The starting design is a helical minibinder of 71 residues that lays its first and third helices against a largely helical surface of a DUF7344 domain-containing protein from Halobacteria.

Target: MVALNTVFDLLRKERRRYALYHLDQQEGTVPIEELTEQVARWEDDSEDEPTTEEYERVELSLHHTHLPKTANAEFIEYDAEAGEVNVRGTPAEFEAVLTIAEVLEDGGRSE

Starting binder: DLYYAIKRRFFRLLKYLEYIVSGGGPRSPDDISDDEAEEAFRRLSPRQQRRYERAFRRFVRAWLARRRAAQ

Modelled complex:
Amino acid sequence: MVALNTVFDLLRKERRRYALYHLDQQEGTVPIEELTEQVARWEDDSEDEPTTEEYERVELSLHHTHLPKTANAEFIEYDAEAGEVNVRGTPAEFEAVLTIAEVLEDGGRSE
Amino acid sequence: DLYYAIKRRFFRLLKYLEYIVSGGGPRSPDDISDDEAEEAFRRLSPRQQRRYERAFRRFVRAWLARRRAAQ
Repeated sequence: MVALNTVFDLLRKERRRYALYHLDQQEGTVPIEELTEQVARWEDDSEDEPTTEEYERVELSLHHTHLPKTANAEFIEYDAEAGEVNVRGTPAEFEAVLTIAEVLEDGGRSE
Repeated sequence: DLYYAIKRRFFRLLKYLEYIVSGGGPRSPDDISDDEAEEAFRRLSPRQQRRYERAFRRFVRAWLARRRAAQ
């Protein structure tokens, strides 16, 4: 069972929120490269595509900081050697809180 | 009764999450008044309100199930 304080702590960083939103849309295993691309594009408010350097910075941050922290939510497993994130059995409490956070953050976007 | 108590608590979560997403706010959901929470819900579009309500129903079911399991 995931404590609500753990969920709130995970949501305090914008980059982690973007990662979690993408993970919630996927079932099963998500490669870190896919997650990096989605997060980097989401963070980039410019019309330009993110640079190779920006993708690398996002990936390193996810690998070293954010994905290990998401593993505090026991239904998320980060396999650093394989470069993969596994999401299993997301608790309904987490789903509900994440849905609300996404609604508040993505006010102009569809589903 | 119990449903409405949970509903008010979930409204406080909505406003608390609004603070978290915007980068500020109070230290805990308990610092949020019922009026602030209800106002946050009313500011949502009808589509956002429906998404919130579906999330709330899922939350209530899960929360009640865990209370029963913890007894």

Binder helix 1 covers target F8, L11 and R12 and reaches V97, I100, L104 and E105. Helix 3 runs along the target from V103 to E93 and also meets M1 and L4. All structures and binding outcomes here are computed predictions, not measurements. Each step modifies the running best, initially the starting design.

## Step 1: Position 66

With R to M at position 66, predicted affinity decreases sharply. In helix 3, R66 forms a salt bridge with target E93 and rests against M1. Methionine is long but uncharged, so loss of the bridge is a likely cause, although the variant cannot be placed reliably on the target.

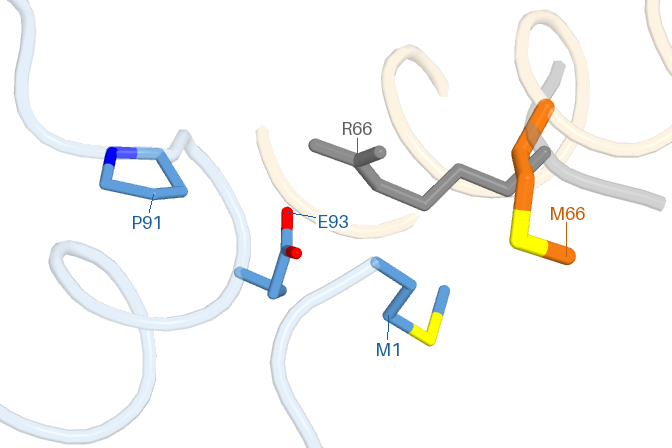
R to M at position 66 near target M1, P91 and E93, with the old side chain gray, the new one orange and target residues blue. The close-ups each come from a single predicted structure, whose polar contacts are dashed; the discussion ignores those that don't recur across predictions.

## Step 2: Positions 48 and 66

Combining Q to R at position 48 with R to E at position 66 is predicted to be very harmful. Binder Q48 touches target V103 and hydrogen-bonds to its backbone. The new contacts are uncertain, but arginine may disrupt that bond, while glutamate at 66 could repel target E93.

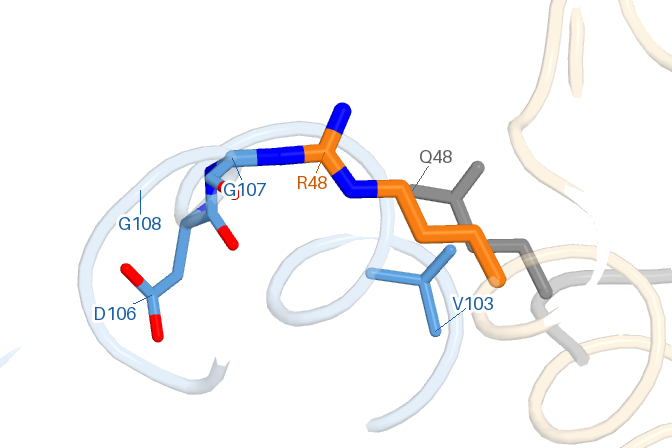
Q to R at position 48, with target V103, D106, G107 and G108.

## Step 3: Position 55

Computed binding goes down with A to V at position 55. This helix 3 alanine nestles against target A96, T99 and I100. No dependable structure emerges for valine, whose branched side chain plausibly needs more room than the closely spaced helices allow.

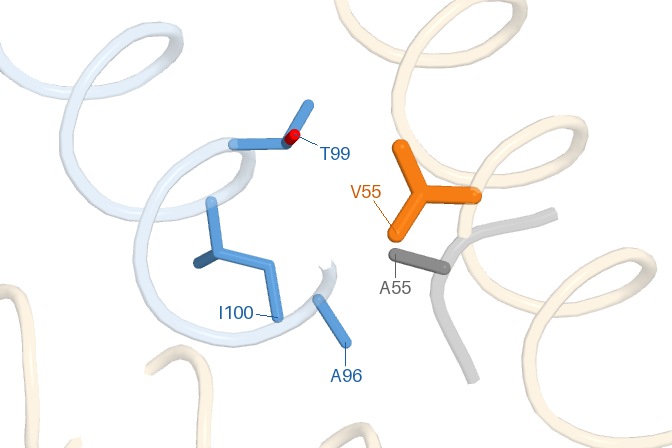
A to V at position 55, with target A96, T99 and I100.

## Step 4: Position 66

R to I at position 66 is predicted to destabilize the complex. Isoleucine's placement is unresolved, but like methionine it cannot pair with the charge of target E93. This again suggests that a hydrophobic side chain is a poor substitute for the salt bridge.

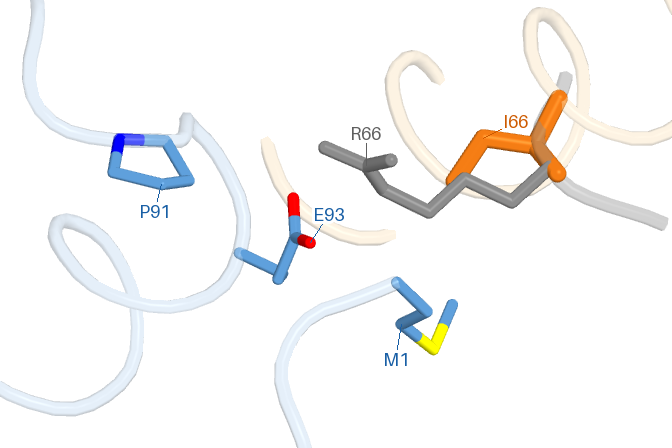
R to I at position 66, with target M1, P91 and E93.

## Step 5: Positions 47 and 58

Together, R to E at position 47 and R to I at position 58 are predicted to be deleterious. In helix 3, R47 only grazes target E111, while R58 hydrogen-bonds to target T99. The pair makes the binder less positive beside an acidic stretch of target, but without a reliable structure the cause stays open.

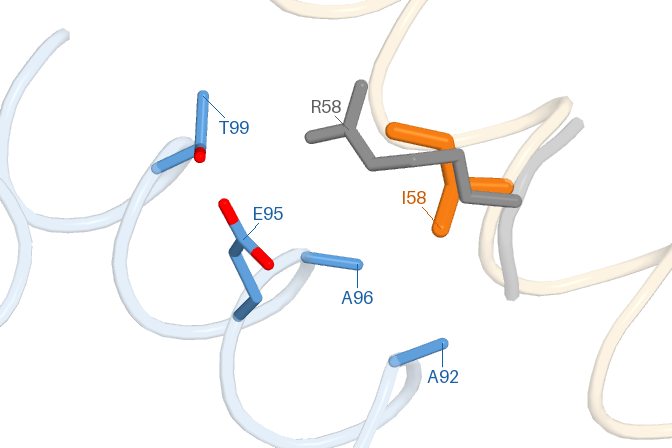
R to I at position 58, with target A92, E95, A96 and T99.

## Step 6: Positions 44 and 55

With L to I at position 44 and A to V at position 55, computed binding goes down steeply. Binder L44, in a loop, lightly brushes target V103 and L104. The new arrangement is uncertain. Valine is already unfavorable alone, and the larger drop suggests that isoleucine adds to the cost.

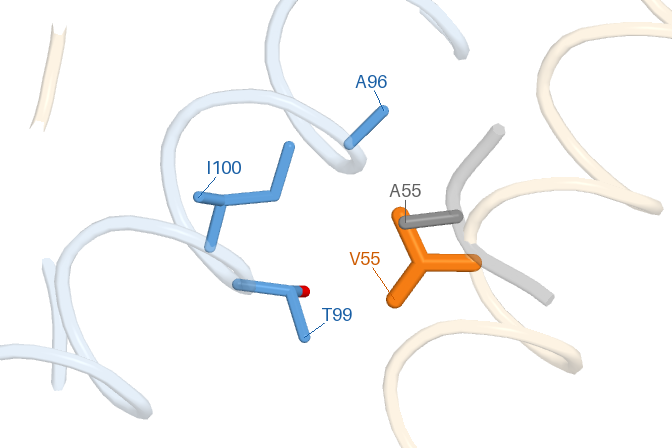
A to V at position 55, beside target A96, T99 and I100.

## Step 7: Positions 18 and 21

E to I at position 18 plus V to Y at position 21 is predicted to destabilize the complex greatly. In helix 1, E18 lies against target L104 and V21 against target E105. Tyrosine may be too bulky, or losing glutamate may matter; no trustworthy structure is available to help decide.

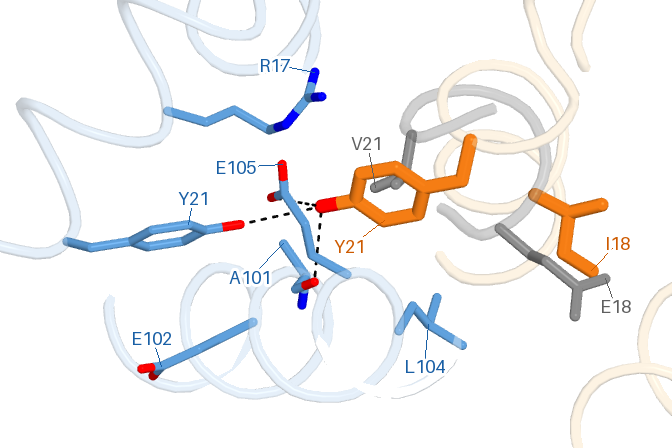
V to Y at position 21 and E to I at position 18, with target R17, Y21, A101, E102, L104 and E105.

## Step 8: Position 21

With V to I at position 21, predicted affinity increases. Where valine meets target E105, isoleucine reaches target R17, A101 and L104. Its extra carbon seems to fill available space while preserving the branched shape. This variant becomes the running best.

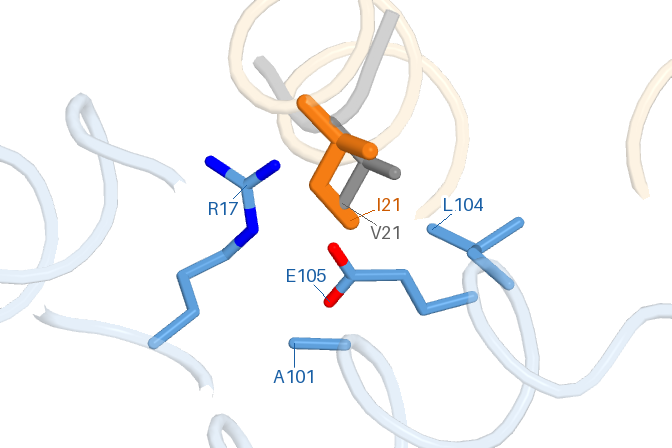
V to I at position 21, with target R17, A101, L104 and E105.

## Step 9: Position 16

Y to E at position 16 is predicted to be strongly deleterious. This helix 1 tyrosine both leans on target F8 and hydrogen-bonds to target R12. Glutamate could in principle pair with arginine, but the variant has no well-defined fit. Charge apparently cannot make up for the ring's surface and reach.

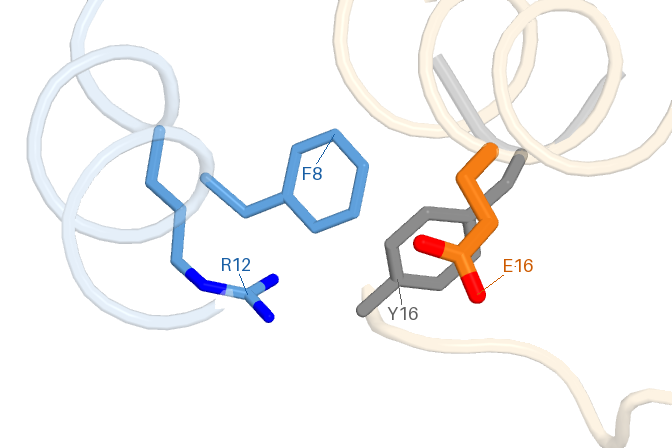
Y to E at position 16, with target F8 and R12.

## Step 10: Positions 18 and 48

After E to I at position 18 and Q to I at position 48, predicted affinity decreases greatly. Binder E18 adjoins target L104, and Q48 donates a hydrogen bond to the backbone of target V103, which an isoleucine side chain cannot do. The new contacts are unresolved, and either replacement could be responsible.

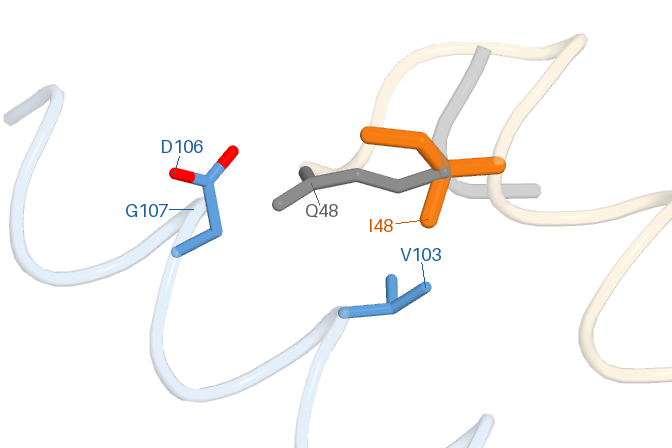
Q to I at position 48, with target V103, D106 and G107.

## Step 11: Positions 57 and 63

R to E at position 57 with W to Q at position 63 is predicted to be beneficial. Both lie in helix 3, where position 57 has no lasting contact before or after. W63 only skims target E93, whereas Q63 hydrogen-bonds to it. That bond is a plausible explanation, though neither replacement is tested alone. Both enter the running best.

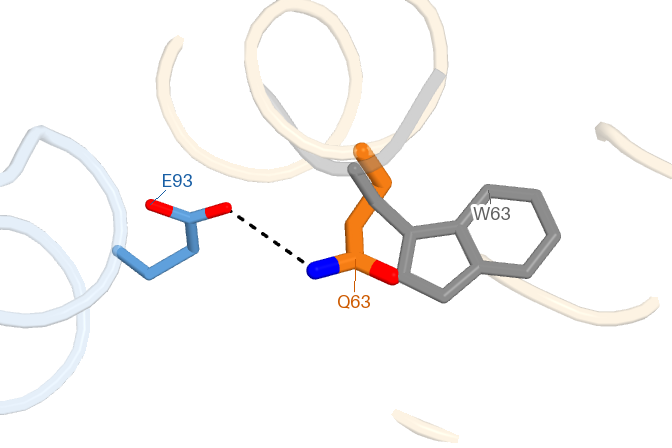
W to Q at position 63, with target E93.

## Step 12: Position 40

A to V at position 40 is predicted to stabilize the complex, and it is kept. In helix 2, alanine makes no consistent target contact, while valine just reaches target L104 and binder L14 loosens against that same residue. These contacts do not explain the gain; better packing within the binder is one possibility.

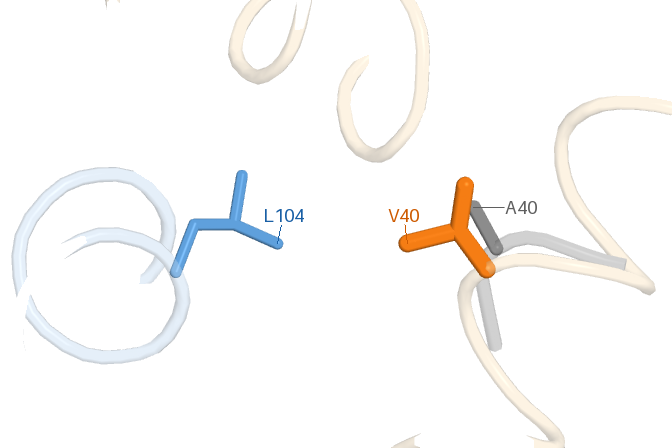
A to V at position 40, with target L104.

## Step 13: Positions 14 and 55

L to F at position 14 together with A to L at position 55 is predicted to be very harmful. Binder L14 now has only glancing contact with target I100 and L104, while A55 sits against A96, T99 and I100. The variant cannot be positioned with confidence. Crowding at 55 would agree with step 3, though phenylalanine may contribute.

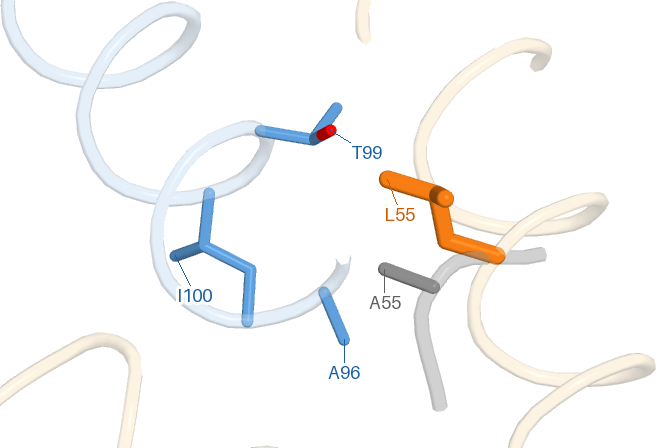
A to L at position 55, with target A96, T99 and I100.

## Step 14: Position 58

On its own, R to I at position 58 is predicted to be roughly neutral. A hydrogen bond to target T99 gives way to nonpolar contact with target A92, perhaps an even trade. This points toward position 47 in step 5, although the surrounding design has since changed. The running best retains R58.

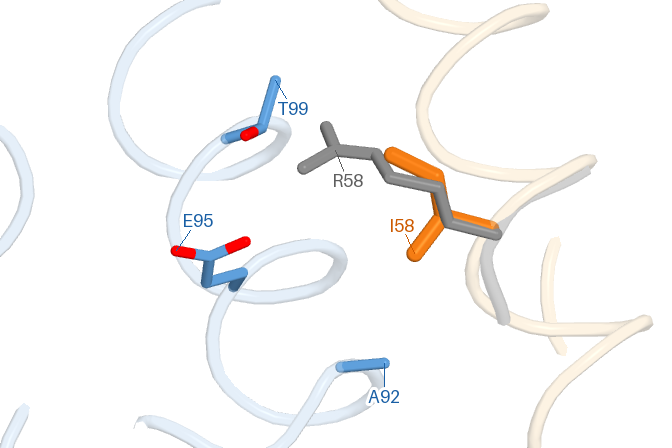
R to I at position 58, with target A92, E95 and T99.

## Step 15: Positions 13 and 41

With L to Y at position 13 and F to Y at position 41, computed binding goes up. In helix 1, L13 touches target F8, while the larger Y13 spans both L4 and F8. Position 41, in helix 2, has no persistent target contact either way. Elsewhere, binder Q63 settles against target E93 and Q48 loses its backbone hydrogen bond. Wider hydrophobic coverage may explain the gain, but the replacements are not separated. Both are carried forward.

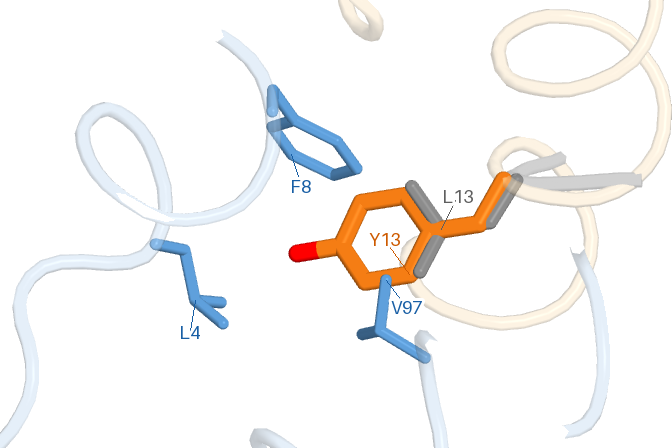
L to Y at position 13, with target L4, F8 and V97.

## Step 16: Position 20

I to Y at position 20 is predicted to destabilize the complex severely. This helix 1 isoleucine fits among target F8, L11 and R12. Tyrosine yields no reliable bound structure; its long, rigid ring probably exceeds the space available.

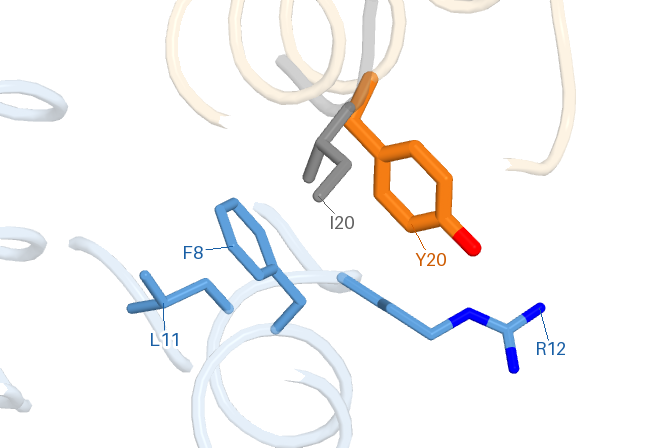
I to Y at position 20, with target F8, L11 and R12.

## Step 17: Positions 18 and 21

With E to R at position 18 and I to Y at position 21, predicted affinity decreases sharply. Position 18 loses its faint contact with target L104. Binder Y21 keeps contact with target R17, A101 and L104, gives up E105 and hydrogen-bonds to the A101 backbone. Binder L17 also gains A101, but Y13 loses target F8, and A55 loses target A96 and I100. The pair appears to shift the binder, gaining local contacts at the expense of distant ones.

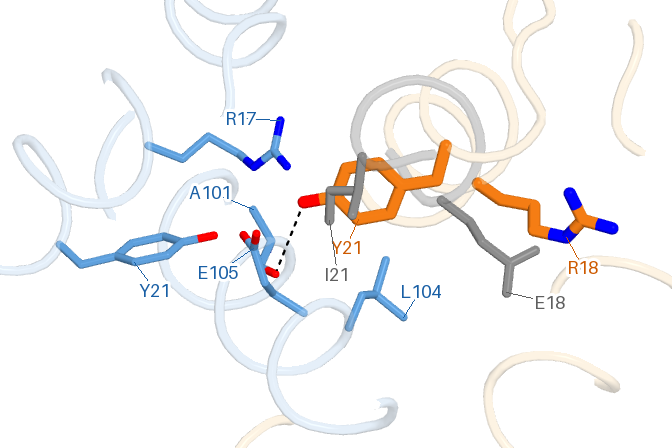
I to Y at position 21 and E to R at position 18, with target R17, Y21, A101, L104 and E105.

## Step 18: Position 10

F to Y at position 10 is predicted to be harmless, with no clear benefit. Either ring on helix 1 contacts target A96 and I100, and tyrosine adds a hydrogen bond to the A96 backbone. Binder L44 now meets target V103 and Q48 regains its bond there, but A55 loses target I100. The changes seem to cancel, and F10 stays.

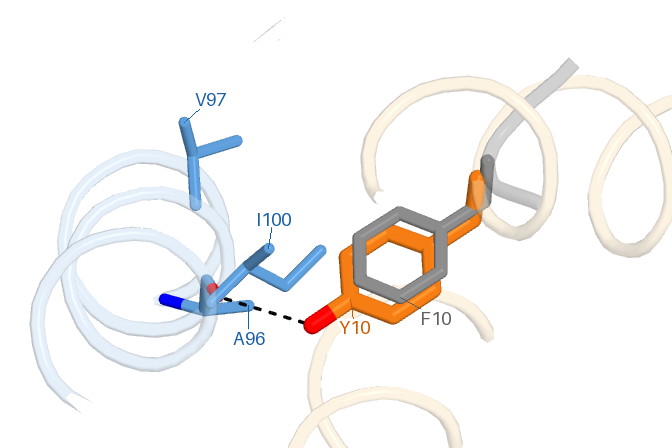
F to Y at position 10, with target A96, V97 and I100.

## The resulting design

The overall best comes from step 15, with predicted affinity far above that of the start. It carries V to I at position 21, R to E at 57, W to Q at 63, A to V at 40, L to Y at 13 and F to Y at 41.

Final binder: DLYYAIKRRFFRYLKYLEYIISGGGPRSPDDISDDEAEEVYRRLSPRQQRRYERAFERFVRAQLARRRAAQ

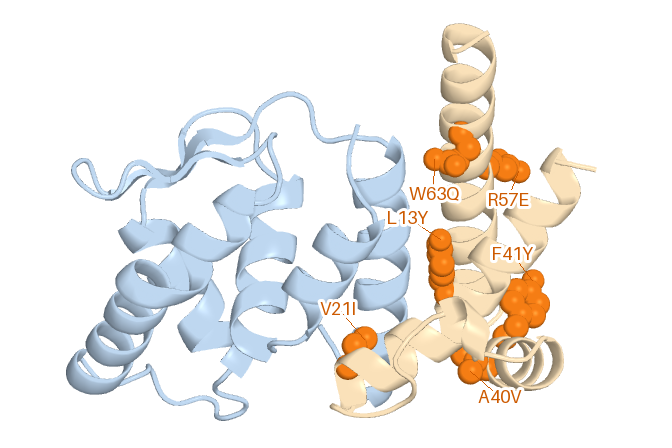
The final complex, with the target pale blue, the binder pale orange and side chains that differ from the start as orange spheres.

## What this target wants

The predictions favor a hydrophobic helix 1 face with carefully matched sizes. Aromatic rings suit binder position 10 against target A96 and I100, position 13 across L4 and F8, and position 16, where tyrosine also hydrogen-bonds to R12. Binder L17 connects target F8 with V97 and I100, and isoleucine suits positions 20 and 21.

On helix 3, they favor a small alanine at 55, flanked by Y52 on target I100 and F59 on L4, E93 and A96. Polar contacts secure both ends: binder R51 pairs with target E102, while Q63 and the positively charged R66 engage target E93. Position 58 accepts arginine or isoleucine, and valine is preferred to alanine at 40 in helix 2.

The predictions argue against removing the positive charge at 66, enlarging 55, or placing glutamate at 16 or tyrosine at 20. Tyrosine at 21 and replacements at 18 and 48 also fare poorly, though they are tested only in pairs. An added hydrogen bond does not ensure better predicted binding, especially when packing is lost elsewhere.